Student: The target is a nuclear transport factor 2 family protein from an Actinomycetes bacterium.

Target sequence: MSETEDYVALTRLQSAYADVISRRAWSELDPLFLPQALVRIDTVTREAFELVGPAALGEFISTAVQRFEFFEFVILNSRCSLYTDGQADKAAARIFMCEVRRDVDTGDWSTAYGVYHDRYQRVDGTWLFERRDYQSLTRTDGPVFPFPHHLGID

Starting minibinder: MTFNNLDELFKELRKVEKKYNLSAKDKEDLEKIAEFAVNNKGPVAAKLMGYLMQMMGDNDGFFGGDMSDESVMETLQEAKKVLAEYLASQ

Predicted structure:
């Protein structure tokens, strides 16, 4: 598979996640992730925690966004690094993203901004999420948190 | 899913109990849910943690402001149902 084909496949994977989440189609997360993929969630104001696998991730997100009558996940900017550590089946990406939400109780709109540091594994010709580190950056009327400079994609 | 310190989670949950003036029974149920979510792994614990984080709110963080009293009670009842059904299935 060429470098261009791998890049396109990773872009499709990233967009598939955004599509699934925005449609609240939680079971469609399963084919996007390795079964043991790690997702670390750091909202900064509380202790970070990890979820293992797409089922746990889907259960967490589905409950966390129930308060929003409108919810849309948006990829703002993505930079991908193919073949990390010289391994043809490994890749990483940094994704700036946001979630546009409308609160069911108040009707108020808000936008939450964050950054993903992803790692990917190719398995039998298919790229899958292996790890995702999420950190909050800011939110409508909220504070601005430091960027996680200790994380990289090279 | 792990919280490394159950005491930190309970500190936050006591703010919820006070803010929404929860009954003694509801306080007990909320704390049982939290203990399960911290001490277990898998989708059910993750689901319960999602409910807990909703109810705790976070005006300065990801989830935003407070839920209405009605929404908190509905969320607590859903969390209680989820835990009860899981325990009955074991």

Tutor: All structures and binding outcomes here come from a prediction model, not from measurement.

Student: What does Q to H at binder position 54 do?

Tutor: Q54, in helix 3, hydrogen-bonds to the backbone of target T63 and rests against target A64. Predicted affinity decreases. Histidine touches target R67 instead, and its rigid ring may be unable to reproduce the amide's hydrogen bond.

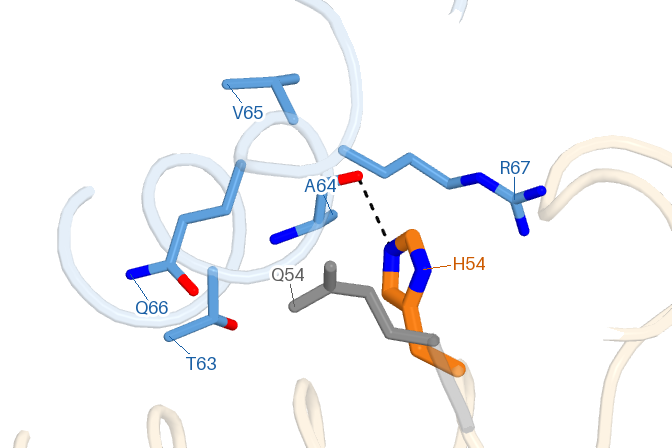
Q to H at position 54 near target T63, A64 and R67, with the old side chain gray, the new one orange and target residues blue. Throughout, dashed lines are the polar contacts of just the one model drawn; only those that persist from model to model count as bonds in the text.

Student: And G to H at position 50?

Tutor: G50, also in helix 3, only grazes target F60, T63 and A64. This candidate is far inferior by the score, with no reliable bound structure. The ring is probably too large for the space between the helices.

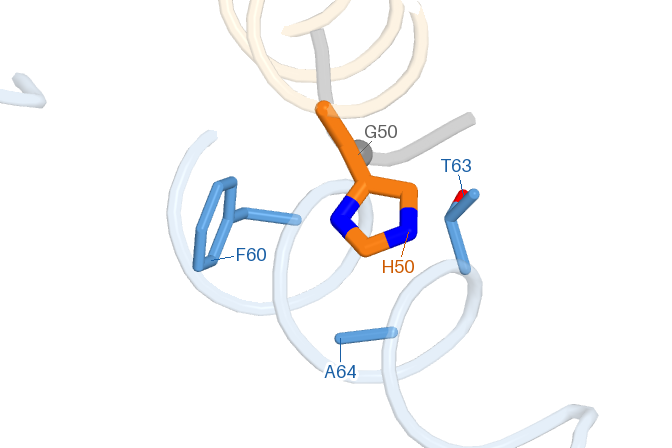
G to H at position 50, with target F60, T63 and A64.

Student: Suppose we combine P to M at position 43, F to L at 62 and D to T at 66.

Tutor: P43, in helix 3, lies against target A55 and A56. Loop residue F62 packs against target T43, E99 and Y134, while D66 skims target R67. Predicted affinity decreases. M43 touches target A55 and E59, and T66 remains peripheral. L62 keeps a backbone bond to target R101 but packs only against Y134. Losing the broad ring may hurt, though the three effects cannot be separated.

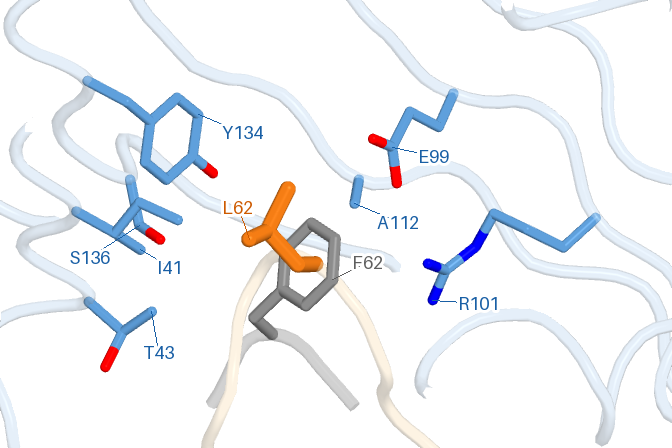
F to L at position 62, with target T43, E99, R101 and Y134.

Student: What about F to Y at position 3?

Tutor: F3, in the N-terminal loop, rests on target E47. The candidate is superior by the score and becomes the parent. Tyrosine keeps that contact, and binder M49 now meets target F60. A hydroxyl may suit this polar neighborhood, but no new hydrogen bond explains the gain.

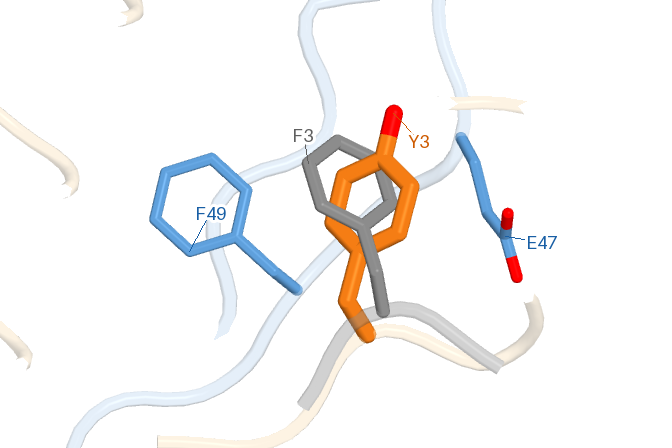
F to Y at position 3, beside target E47 and F49.

Student: How about E to R at position 12, A to L at 46 and M to R at 56?

Tutor: E12, in helix 1, forms a salt bridge with target R46. In helix 3, A46 touches target A56, and M56 makes a backbone hydrogen bond with target R46. Predicted affinity decreases sharply, and no dependable pose emerges. Two new positive charges near an arginine could repel it, and leucine could crowd the interface.

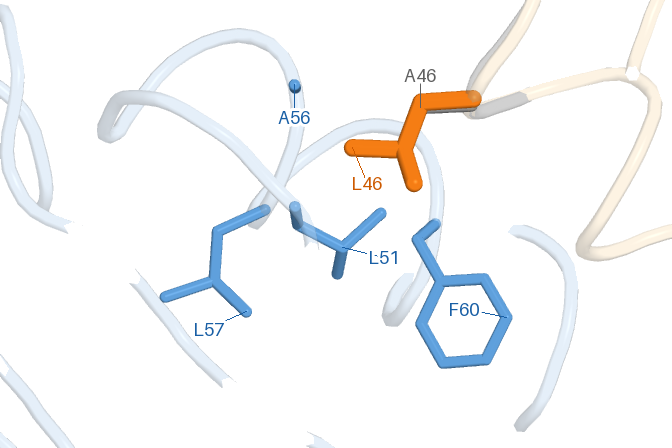
A to L at position 46, with the variant overlaid on the earlier pose near target L51, A56 and F60.

Student: What happens with M to L at position 67?

Tutor: This loop methionine brushes target R67 and D105. Predicted affinity is essentially unchanged, so the parent stays. Leucine packs against target R67, but binder S68 loses a hydrogen bond to target D105, perhaps an even trade.

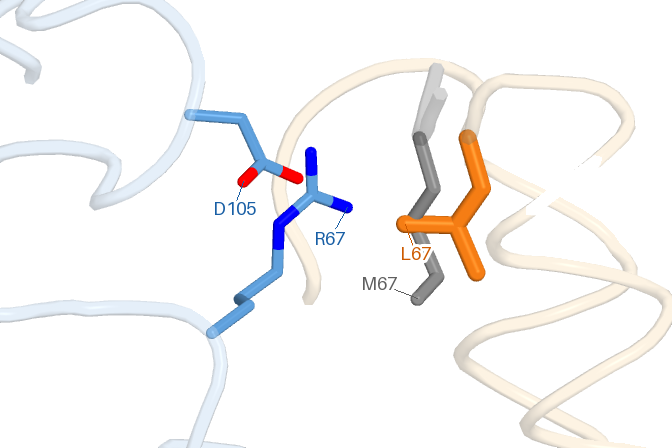
M to L at position 67, with target R67 and D105.

Student: Take K to I at position 47, D to E at 58 and S to A at 71.

Tutor: K47, in helix 3, forms a salt bridge with target E59 and contacts T63. Loop residue D58 hydrogen-bonds to target T45 and, through backbone, R139, and touches R46. S71, in helix 4, hydrogen-bonds to target D105. By the score, this candidate is inferior. I47 merely packs against target E59, E58 keeps only the backbone bond, and A71 cannot bond through its side chain. These polar losses probably matter, though no single one can be blamed.

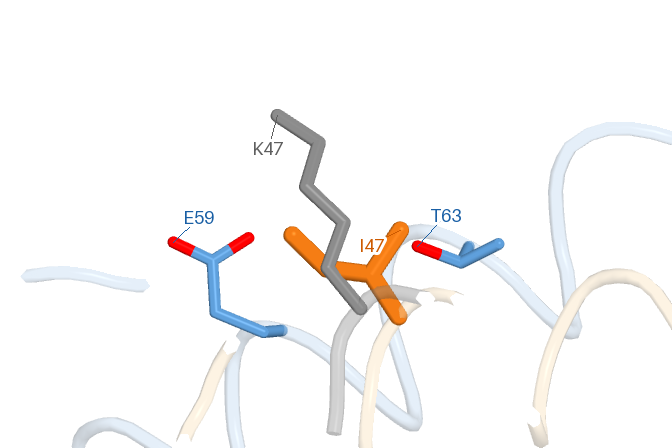
K to I at position 47, facing target E59 and T63.

Student: And M to R at position 56 on its own?

Tutor: M56 has that backbone bond with target R46. Predicted affinity decreases. The new arginine puts like charges close together, and binder M53 loses contact with target F49 and F60. Repulsion is the likely cause. The earlier triple mutation fares worse still, suggesting its other changes also do harm.

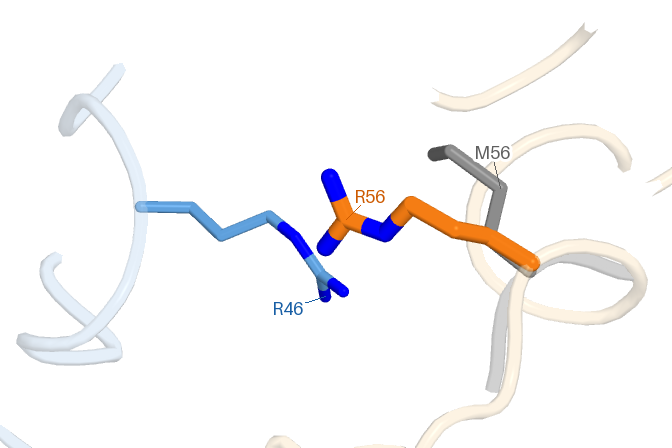
M to R at position 56, next to target R46.

Student: What does D to N at position 58 do?

Tutor: D58 contacts target T45, R46 and R139. The candidate is about level with the parent by the score and is not kept. Asparagine makes only glancing contact with target R46 and R139, so the aspartate's charge and bonds seem dispensable here.

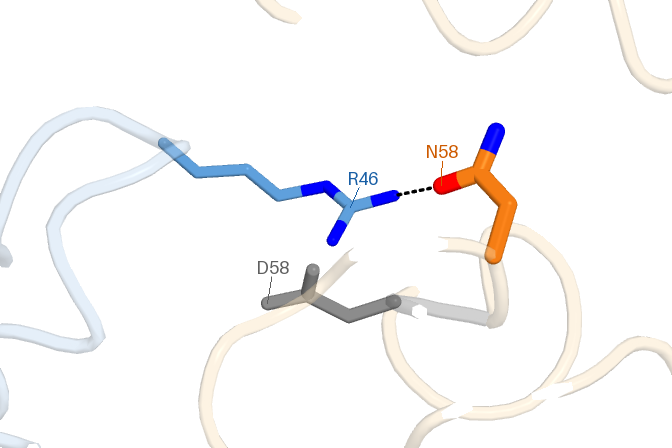
D to N at position 58 near target R46, with the old binder overlaid on the new pose.

Student: How does M to R at position 49 fare?

Tutor: M49, in helix 3, leans on target F60. The result is inferior by the score. Arginine reaches both target F49 and F60, while hydrogen bonds rearrange around binder positions 54, 58 and 59. A charge may be poorly suited to this hydrophobic patch despite the added contact.

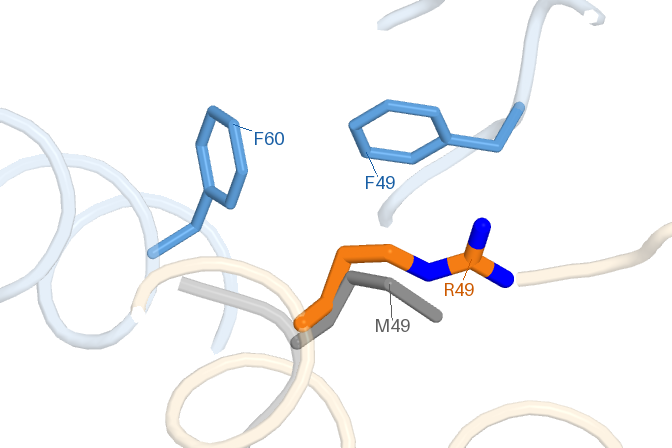
M to R at position 49, with target F49 and F60.

Student: And A to Y at position 46?

Tutor: A46 sits against target A56. Predicted affinity decreases steeply, and the binder has no trustworthy placement. Two facing alanines let helices approach closely, so tyrosine probably cannot fit. Leucine may have the same problem in the earlier triple mutation.

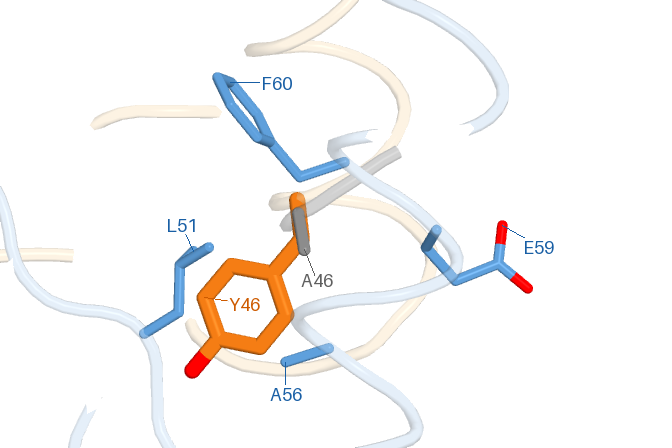
A to Y at position 46, among target L51, A56, E59 and F60.

Student: What about G to A at position 50?

Tutor: G50 has only faint contact with target F60, T63 and A64. Predicted affinity increases, making this the new parent. Alanine packs against target F60 and T63. Its methyl group probably fills a gap too small for histidine, and alanine also favors a helix more than glycine does.

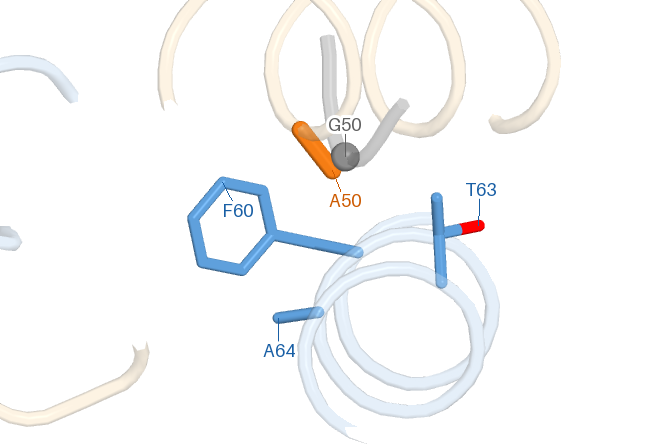
G to A at position 50, with target F60, T63 and A64.

Student: Consider T to F at position 2, A to L at 46 and M to Q at 56.

Tutor: T2, in the N-terminal loop, skims target A48, F49 and E50. A46 touches target A56, and M56 packs and bonds with target R46. This candidate is far inferior by the score. F2 reaches target F49 and F60, L46 still meets target A56, and Q56 hardly contacts target R46. Binder Y3 and N4 lose packing against target E47. Crowding at binder position 46 would fit the earlier results, but the other mutations may contribute.

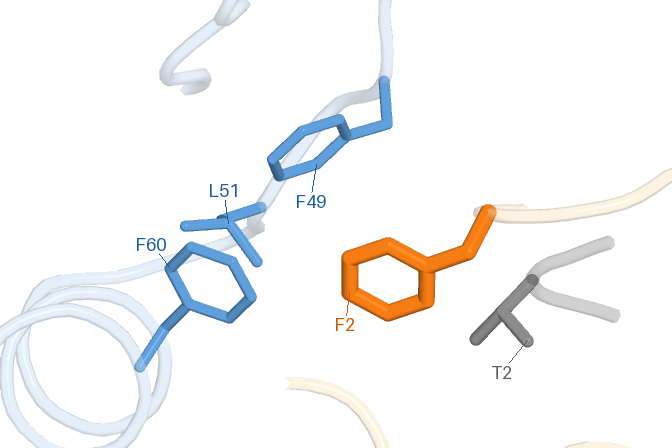
T to F at position 2 near target F49, L51 and F60, with the old binder overlaid on the new pose.

Student: And N to S at position 4, Q to N at 54 and N to D at 59?

Tutor: N4 packs against and hydrogen-bonds to target E47, and Q54 bonds to the backbone of target T63. Loop residue N59 only grazes target T45, R139, P143 and F145. Predicted affinity increases, and all three mutations pass into the parent. S4 keeps a bond to target E47, while N54 bonds to the backbones of target T63 and A64. D59 gains hydrogen bonds to target T43 and T45, a backbone bond with R139 and a salt bridge with R46. That network is an appealing explanation, but the credit belongs to the group.

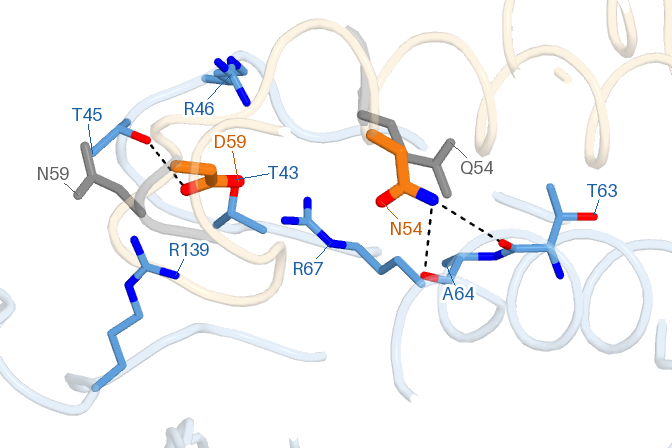
N to D at position 59 and Q to N at 54, with target T43, T45, R46, T63, A64 and R139.

Student: What does M to L at position 67 do in this parent?

Tutor: M67 still just brushes target R67 and D105. The score shows no real difference, and the parent stands. Leucine again packs against target R67, while binder Y3 and S4 lose contact with target E47. Either hydrophobic side chain seems acceptable.

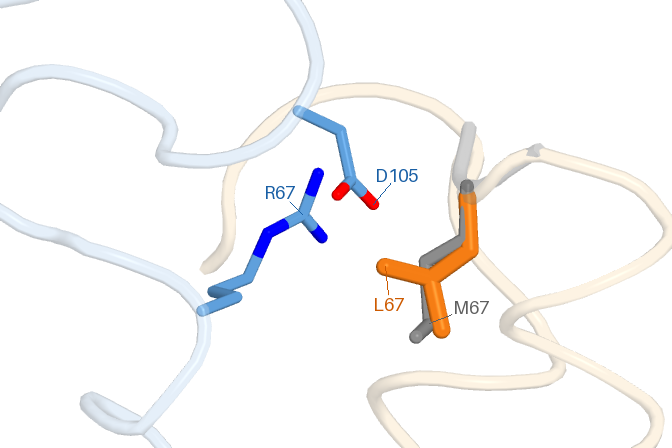
M to L at position 67, beside target R67 and D105.

Student: And V to A at position 38?

Tutor: V38, in helix 2, has no lasting contact with the target. Predicted affinity holds steady, and the mutation is not adopted. Alanine makes no stable contact either, which probably explains the indifference.

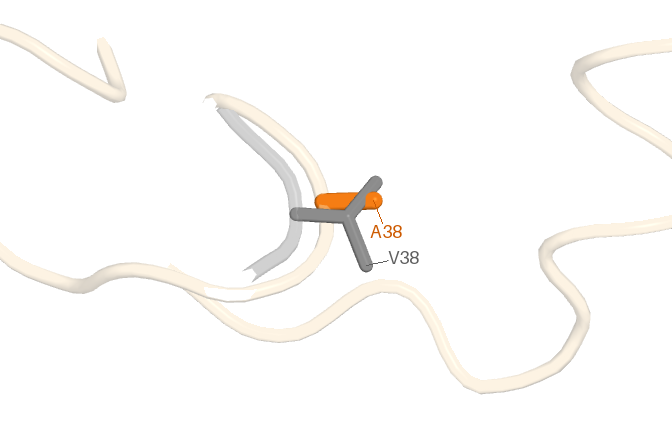
V to A at position 38, with no target residue close enough to draw.

Student: How about T to I at position 2, F to L at 10 and M to L at 67?

Tutor: T2 skims target E50, F10 in helix 1 has no steady target contact, and M67 grazes target R67 and D105. By the score this is roughly a tie, so the parent remains. I2 and L10 make no lasting target contact, and L67 packs against target R67. These positions appear peripheral to binding.

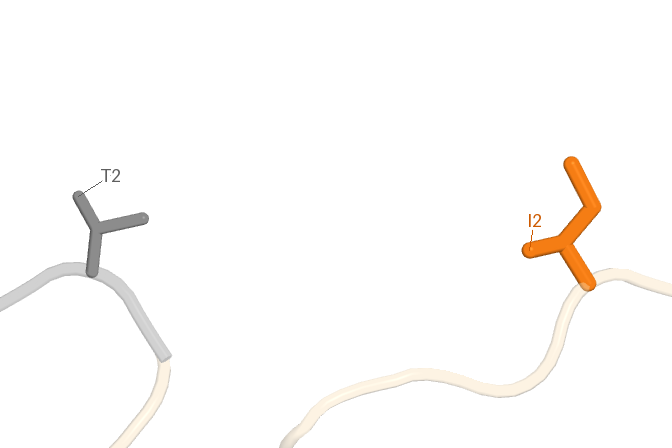
T to I at position 2, with the old binder overlaid on the new pose and no target residue close enough to draw.

Student: What about E to D at position 12, P to D at 43 and D to E at 60?

Tutor: E12 pairs with target R46, P43 packs against target A55, A56 and E59, and loop residue D60 touches target P143. Predicted affinity decreases. D12 keeps the salt bridge, and E60 touches target T45, P143 and F145. However, D43 brings negative charge near target E59, and binder D59 loses its bonds to target T43, T45 and R46. Either the repulsion or the disturbed network could be responsible.

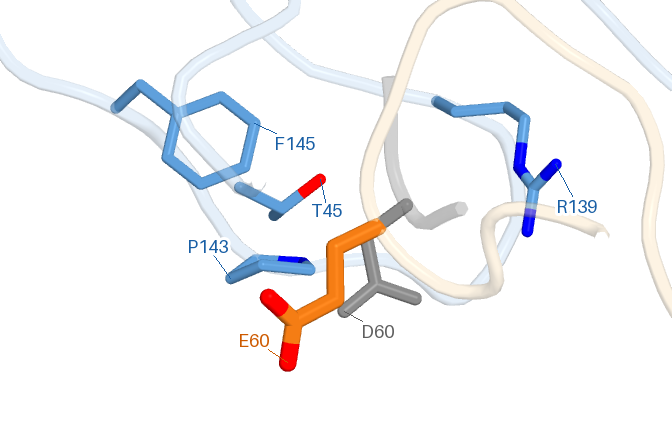
D to E at position 60, with target T45, R139, P143 and F145.

Student: Which design is best overall?

Tutor: The current parent, carrying Y3, S4, A50, N54 and D59. It is far superior to the start by the score, with a confidently predicted interface.

Final minibinder: MTYSNLDELFKELRKVEKKYNLSAKDKEDLEKIAEFAVNNKGPVAAKLMAYLMNMMGDDDGFFGGDMSDESVMETLQEAKKVLAEYLASQ

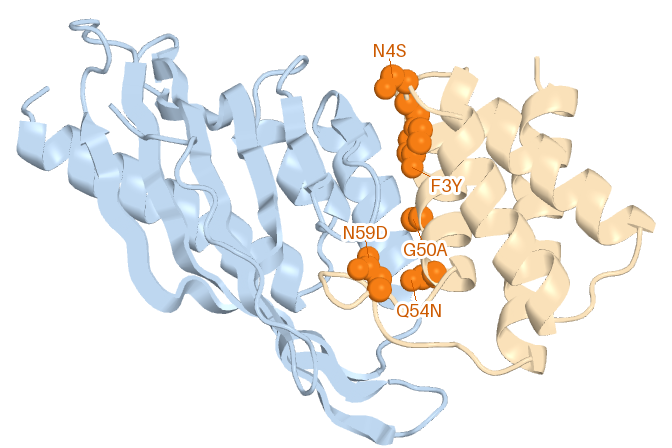
The final complex, with the target pale blue, the binder pale orange and side chains that differ from the start as orange spheres.

Student: So what does this target want from a binder?

Tutor: The predictions favor a close fit between binder helix 3 and the target helix bearing A56, F60 and T63. That means alanine at binder positions 46 and 50, an uncharged hydrophobic residue at 49 and an amide at 54 to bond with the target backbone. Tyrosine is preferred to phenylalanine at position 3.

With less certainty, since the evidence comes from combined mutations, they favor acidic residues at binder positions 12 and 59 for target R46, K47 for target E59, and S4 and S71 for target E47 and D105. The same goes for binder F62 against target T43, E99 and Y134. Binder positions 38, 58 and 67 tolerate the single mutations tried.

The predictions argue against bulk at binder positions 46 and 50, histidine at 54, positive charge at 49 or 56 and, more tentatively, negative charge at 43.